# Designing a minibinder for hypoxia-inducible factor-proline dioxygenase

The target is hypoxia-inducible factor-proline dioxygenase, an enzyme that helps animal cells sense oxygen. Its binding site consists mainly of beta strands rich in hydrophobic residues, bordered by loops and a helical stretch.

Target sequence: MYRVLKSLSSLLLQAMVACYPGNGTGYVRHVDNPNGDGRCVTCIYYLNKDWDAKVSGGILRIFPEGKAQFADIEPKFDRLLFFWSDRRNPHEVQPAYSTRYAITVWYFDADERARAKVKYLTGEKGVRVELKPSDSISKDVL

The binder has 83 residues and meets the site with two helices, a short strand and the loops around that strand.

Starting binder sequence: QPPDDATILKEALRSLKEFLKALIREFREEREKEGDPEEQEADAVIEAALAALLERVDKLLEEGPDDPEDIILIMFNFDDDDQ

Here is the predicted structure of the unmutated complex.
């Protein structure tokens, strides 16, 4: 679980400034945009000075689609990370034992975003999943 | 002709730069209306974090990364035309 300190948005980008407690929890393997909500690129800027993953954990592990390997990324201060938000990049966060701060920015594909808004607003038959405010960012963003 | 990875990254950074400039300006205007001292202190930390990111983006656009590990790109690890 994390705390959203601030969530700010525009038509094509959305930013979230978040605090992730270091209580030994992580985040299970997930995809940011599995179902076409409009997000195409996830950008993370890490704010954690002197982070030592051997002590504090919190490694982001990304499993790029079609690769047998994974990438481990420490949430180090001043590190900027970009990855595709869709099913190409399932990822998880290993347990963290210190508080972690990050700015997450999502870039939106305008056409996909417009289609997603029409789908939810027109009430098409199917599964309507209510997005949590925690990690998905409120999707009816501007 | 599909753009290469460096071109895509540069355009993403330029878009982020303009977004951050507008965001910080609007955030400062909102803060001028806030009277609660605890909210003012928290808002100052948030603004500083956003300003740090903007400075980082400016530096990347002007000079590139000092250390290859300072910027990590996974988004260019695809060769499918629909994803």
């Amino acid at each position: 679980m994390y705390r959203v300190l601030k969530s700010l948005s525009s038509l094509l980008l959305q930013a979230m400034v978040a605090c992730y407690p270091g209580n030994g929890t992580g985040y299970v393997r997930h995809v940011d945009n599995p179902n076409g909500d409009g997000r195409c690129v996830t950008c993370i800027y890490y704010l954690n000075k002197d982070w030592d993953a051997k002590v504090s954990g919190g490694i982001l592990r990304i499993f790029p689609e079609g690769k047998a390997q994974f990438a481990d990324i420490e949430p180090k201060f001043d590190r900027l990370l970009f990855f595709w938000s869709d099913r190409r990049n399932p990822h998880e966060v290993q347990p963290a034992y210190s508080t972690r701060y990050a700015i997450t920015v999502w870039y939106f594909d305008a056409d996909e975003r417009a289609r997603a808004k029409v789908k939810y607003l027109t009430g098409e038959k199917g599964v309507r999943v209510e997005l949590k405010p925690s990690d998905s960012i409120s999707k009816d963003v501007l | 002709q599909p753009p290469d990875d460096a071109t895509i990254l540069k355009e993403a950074l330029r878009s982020l730069k303009e977004f951050l400039k507008a965001l910080i300006r609007e955030f400062r205007e909102e803060r001028e209306k806030e009277g609660d001292p605890e909210e003012q202190e928290a808002d100052a930390v948030i603004e500083a974090a956003l300003a740090a990111l903007l400075e980082r983006v400016d530096k990347l656009l002007e000079e590139g990364p000092d250390d290859p590990e300072d910027i990590i790109l996974i988004m260019f690890n695809f060769d499918d035309d629909d994803q």

All structures and binding outcomes described here come from a predictive model, not from measurement. Each candidate makes one or two substitutions in the incumbent, the best binder so far.

## Helix 2 and the region around the strand

What does L50->Y do in binder helix 2?

Prediction: The modelled interface improves, and this candidate becomes the incumbent. Leucine only grazes target L8, V17 and I103, whereas tyrosine settles against target A15, V17 and I103. The larger ring probably fills space that leucine leaves open over this hydrophobic patch.

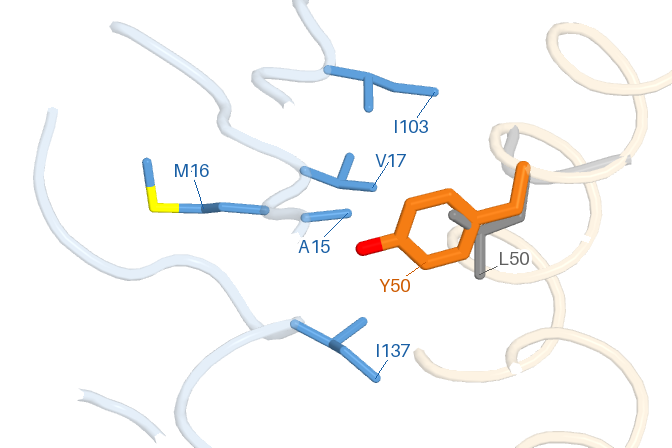
L50->Y is shown near target A15, M16, V17 and I103, with the old side chain in gray, the new one in orange and target residues in blue. Here and below, any dashes link polar atoms that lie close in one sampled model; the text goes by what most predictions agree on, which may be fewer bonds.

How do the loop substitutions E69->P and F78->Y fare together?

Prediction: The predicted effect is negative, so the incumbent stays. Proline loses the backbone hydrogen bond from binder E69 to target R79. Binder F78 rests on target P64 and forms a backbone hydrogen bond to target K67, but tyrosine finds no lasting partner. The binder also shifts, losing contacts with target F82, F83 and I103. Either substitution could be responsible.

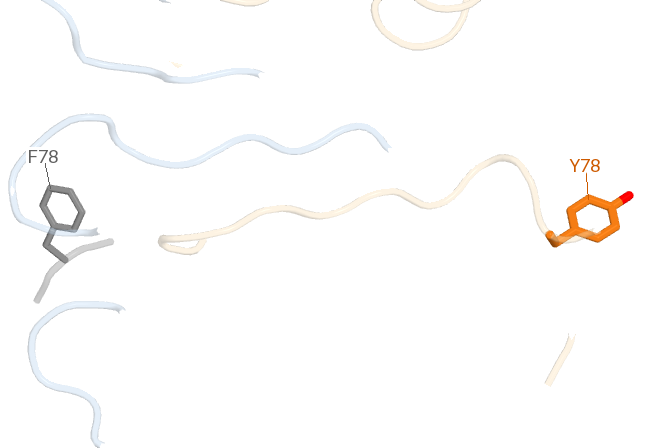
F78->Y is shown with the old binder overlaid on the new pose and no target residue near enough to draw.

What follows from M75->E and D79->Y, in the loop after the binder's strand?

Prediction: Predicted binding is about the same, and neither is kept. Methionine lies against target V41, F82, F83 and W84. Glutamate instead touches target P64 and makes a backbone hydrogen bond to W84, which may offset the lost hydrophobic contact. Binder position 79 goes from brushing target K67 to having no stable contact.

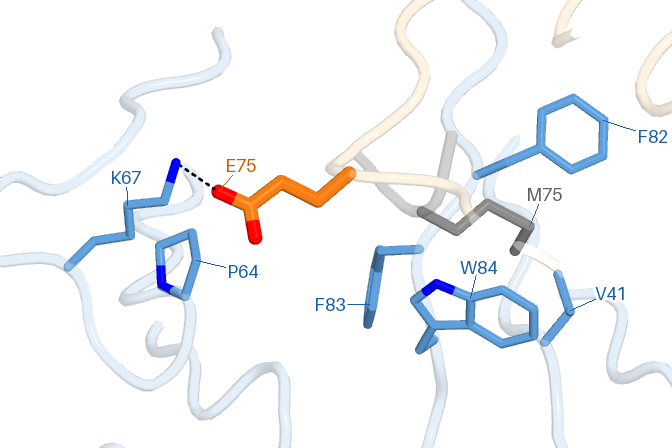
M75->E is shown with target V41, P64, K67, F82, F83 and W84.

What happens with P3->K near the binder's N terminus and I74->L in its strand?

Prediction: The modelled interface deteriorates, and the incumbent stands. Position 3 has no steady contact with either residue. Binder I74 touches target I62, L81 and F83 and pairs its backbone with target F82, while leucine retains only the F83 contact. The two side chains are equal in size, so shape is the likelier cause, although I74->L is not tested alone.

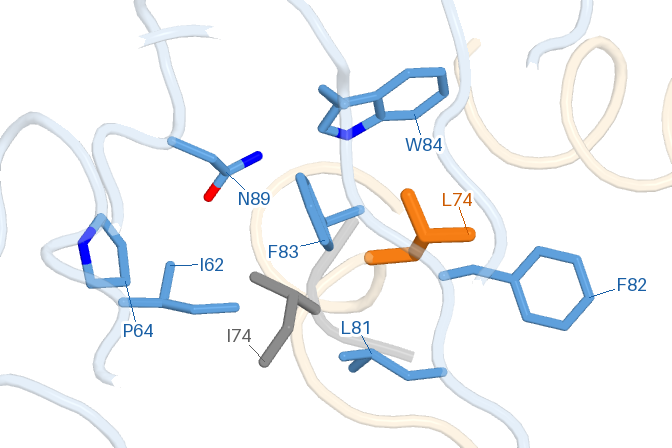
I74->L is shown among target I62, L81, F82 and F83.

## The helix faces and neighbouring contacts

What is the effect of A12->L in binder helix 1, together with N77->D in the loop after the strand?

Prediction: Predicted binding is stronger, and both substitutions join Y50 in the incumbent. Alanine contacts only target Y107. Leucine keeps that contact and its backbone hydrogen bond while extending to the hydrophobic side chains of target V41 and F82. Binder D77 forms a salt bridge with target K67, where asparagine has no stable partner. Both gains are plausible contributors, and this candidate cannot separate them.

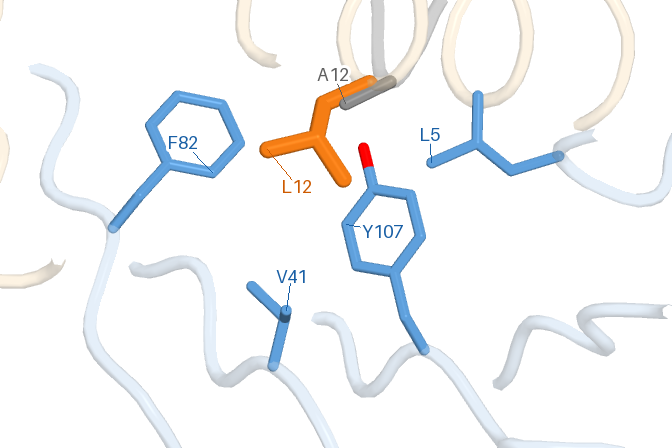
A12->L is shown with target L5, V41, F82 and Y107.

How does the interface respond to R56->E in helix 2 and E69->A in the loop before the strand?

Prediction: The predicted effect is neutral, and the incumbent is retained. Binder R56 forms a salt bridge with target D78 and a hydrogen bond to its backbone. Glutamate loses both and puts like charges close together, though it still touches target Y45. Alanine at 69 gives up a salt bridge to target R79 but keeps the backbone hydrogen bond. The contacts do not explain why these losses cost so little.

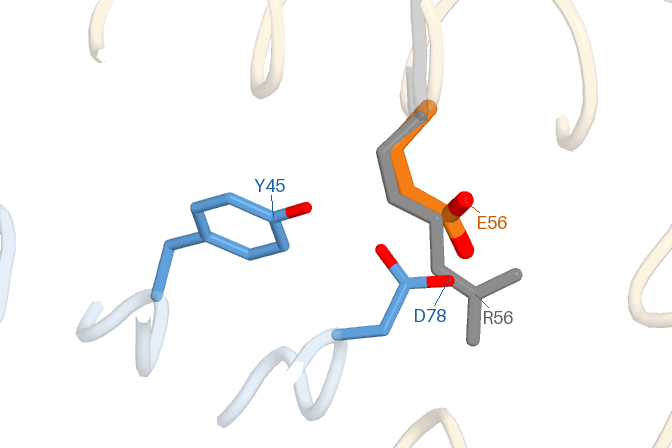
R56->E is shown beside target Y45 and D78.

What comes of pairing L12->A in helix 1 with L53->W in helix 2?

Prediction: Predicted binding is weaker, so neither is adopted. Tryptophan adds target C43, L80 and V105 to the Y45 and I103 contacts of binder L53. Alanine at 12, however, no longer reaches target V41 or F82, and binder L13 and I71 also lose touch with F82. The shorter side chain at 12 is a reasonable suspect, but a cost from tryptophan cannot be excluded.

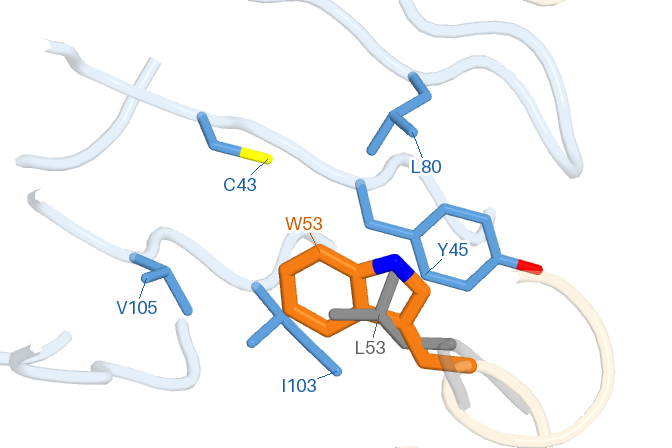
L53->W is shown with target C43, Y45, L80, I103 and V105.

What does I74->V do on its own in the strand?

Prediction: The modelled interface holds level, and the incumbent keeps I74. Valine preserves the contacts with target I62 and F83 and the backbone pairing with F82. Like isoleucine, and unlike leucine, it branches at the beta carbon. That shape suits strands and may explain why it is tolerated.

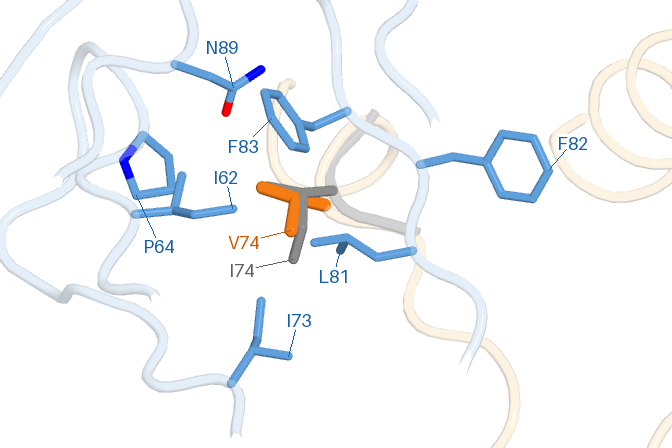
I74->V is shown among target I62, I73, L81, F82 and F83.

How do E11->K and L12->N, neighbours in helix 1, affect the design?

Prediction: Their predicted effect is negative, and both are dropped. Neither residue at 11 engages the target steadily. Asparagine at 12 holds on to target Y107 but loses V41 and F82, and binder I74 loses target F83. A polar amide is probably a poor replacement for leucine on this nonpolar surface, though the charge reversal at 11 may also matter.

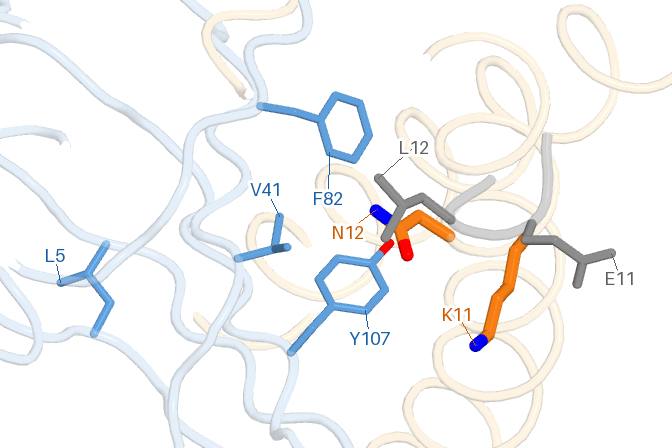
L12->N and E11->K are shown with target L5, V41, F82 and Y107.

What happens when A22->P in helix 1 accompanies L53->F in helix 2?

Prediction: There is little change in predicted binding, and the incumbent remains. Position 22 has no lasting contact before or after. Phenylalanine at 53 keeps target Y45 and I103 and adds L80 and V105, while elsewhere some contacts form and others, with target F82 and P64, disappear. Proline tends to disturb helices, so it could be masking a gain from the ring.

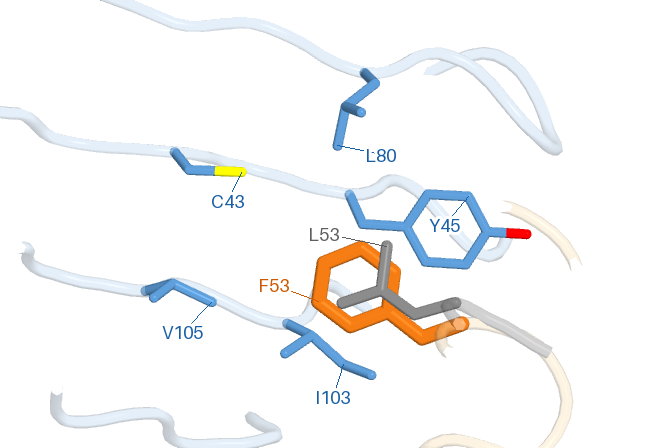
L53->F is shown with target C43, Y45, L80, I103 and V105.

## The strand's side chains

What is the result of L73->F in the binder's strand?

Prediction: The predicted effect is roughly neutral, so L73 stays. The binder shifts, but either side chain contacts only target F82. The ring appears to find no additional surface to cover.

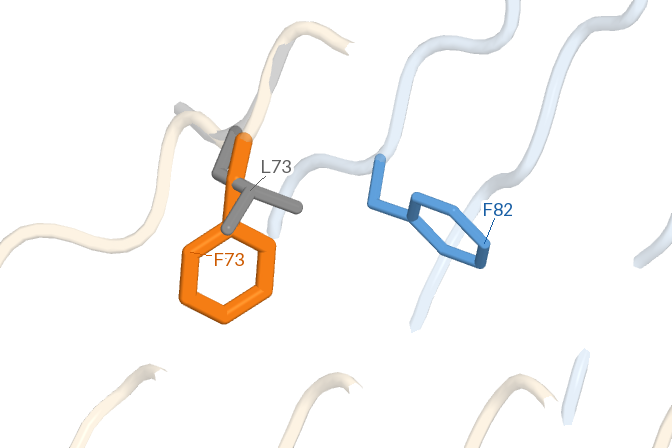
L73->F is shown next to target F82.

How does a candidate with D4->K in helix 1 and I74->F in the strand compare?

Prediction: The modelled interface improves, and both substitutions pass into the incumbent. Position 4 has no steady target contact in either form. Phenylalanine at 74 keeps isoleucine's contacts with target I62 and F83 and also reaches P64, A71, I73 and L81. Its backbone still pairs with target F82 and gains hydrogen bonds to W84 and N89. The pose shifts, with binder L13 and I71 leaving target F82 and binder F78 leaving target P64.

The ring seems to fill a broad hydrophobic pocket that isoleucine, valine and leucine occupy only partly, which could outweigh the loss of beta branching. A contribution from K4 remains possible.

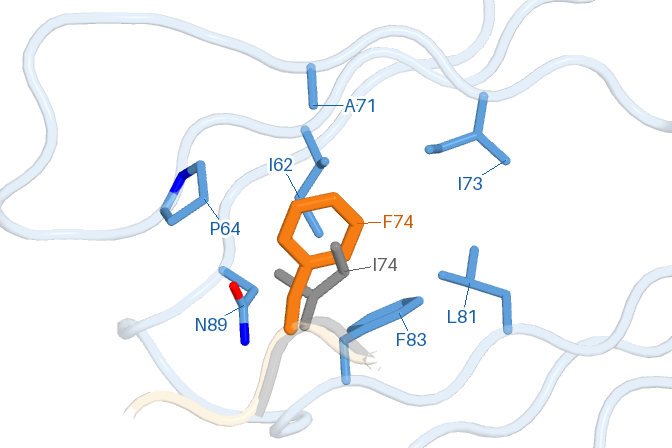
I74->F is shown among target I62, P64, A71, I73, L81, F83 and N89.

## Along helix 1

What does E11->Q do by itself?

Prediction: Predicted binding is essentially unchanged, and E11 is retained. Glutamate only skims target L5, and glutamine has no stable partner. A salt bridge appears between binder D82 and target K67 without evident benefit.

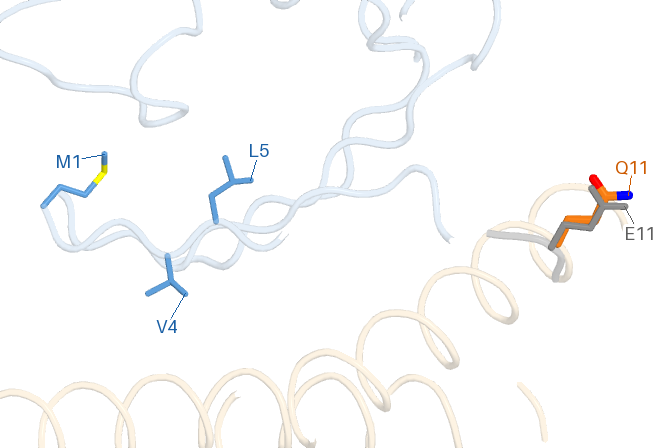
E11->Q is shown near target M1, V4 and L5.

How does L12->V fare as a single substitution?

Prediction: Binding is predicted to be weaker, so leucine stays. Valine still touches target F82 and Y107 but misses V41. The pose shifts and, despite some new helix contacts, binder L9 leaves target F82 and binder F74 loses its backbone bond to target W84. Alanine, asparagine and valine all fail to contact V41, suggesting that leucine's nonpolar reach is what matters here.

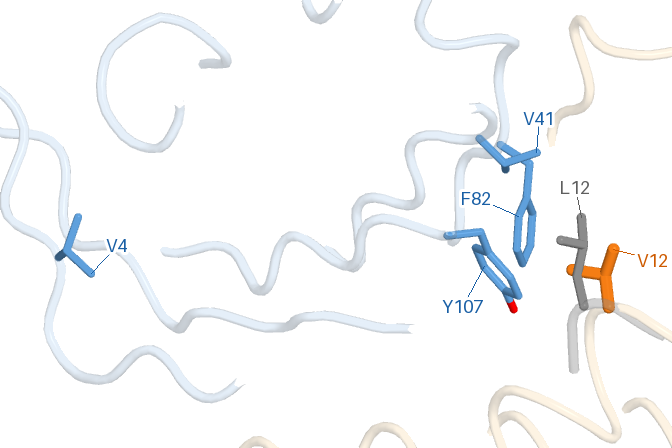
L12->V is shown with target V4, V41, F82 and Y107.

What follows from K4->R with S15->T?

Prediction: The modelled interface is about as good as before, and neither is carried forward. Arginine at 4, like lysine, makes no lasting contact. Threonine sits more firmly against target L13 and Y107 than serine does, but its extra methyl group apparently adds too little to matter.

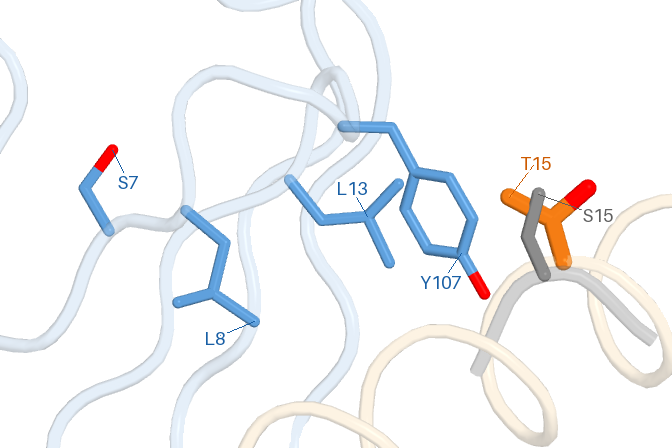
S15->T is shown with target S7, L8, L13 and Y107.

What is the effect of combining T7->Y with E11->Q?

Prediction: Predicted binding stays level, leaving the incumbent in place. Neither threonine nor tyrosine at 7 engages the target steadily, and glutamine at 11 loses only a glancing contact with target L5. Binder I71 regains target F82 with no clear effect.

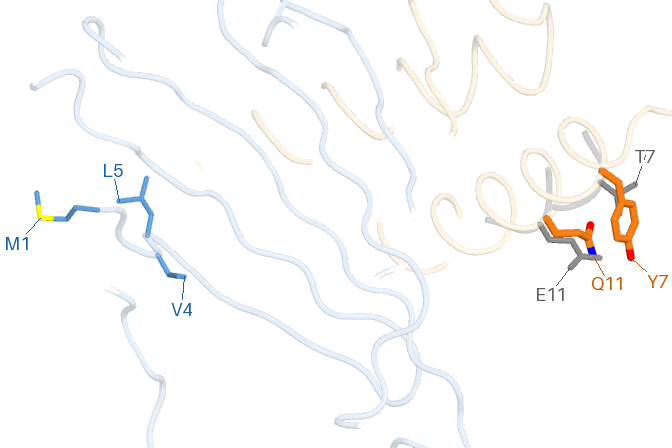
E11->Q and T7->Y are shown near target M1, V4 and L5.

## The whole interface

The best design overall carries D4->K, A12->L, L50->Y, I74->F and N77->D. Its predicted binding is far stronger than that of the starting binder, and its interface is modelled with confidence.

Final binder sequence: QPPKDATILKELLRSLKEFLKALIREFREEREKEGDPEEQEADAVIEAAYAALLERVDKLLEEGPDDPEDIILFMFDFDDDDQ

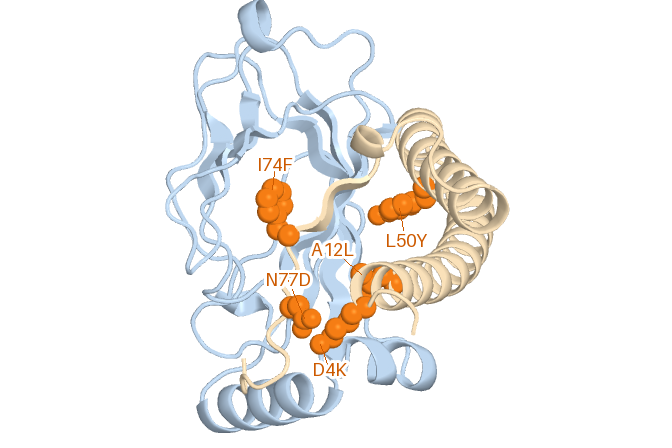
The final complex is shown with the target in pale blue, the binder in pale orange and the side chains that differ from the start as orange spheres.

The predictions favor a binder whose strand region pairs its backbone with target L80, F82 and W84 and presents hydrophobic side chains at positions 72 to 74. At 74, the preferred design places an aromatic ring in the pocket around target I62, L81 and F83. On the helices, the predictions favor leucine at binder position 12, spanning target V41, F82 and Y107, and tyrosine at 50, covering target A15, V17 and I103. Binder L9, L16, F19 and L53 extend this nonpolar face.

Charge pairing with target D78 and R79 appears less important, and substitutions at binder positions 7, 11 and 15 or larger rings at 53 and 73 show no predicted benefit in the candidates tried. The predictions argue against short or polar side chains at 12 and, less certainly because the substitutions come in pairs, against leucine at 74 and proline at 69 combined with tyrosine at 78.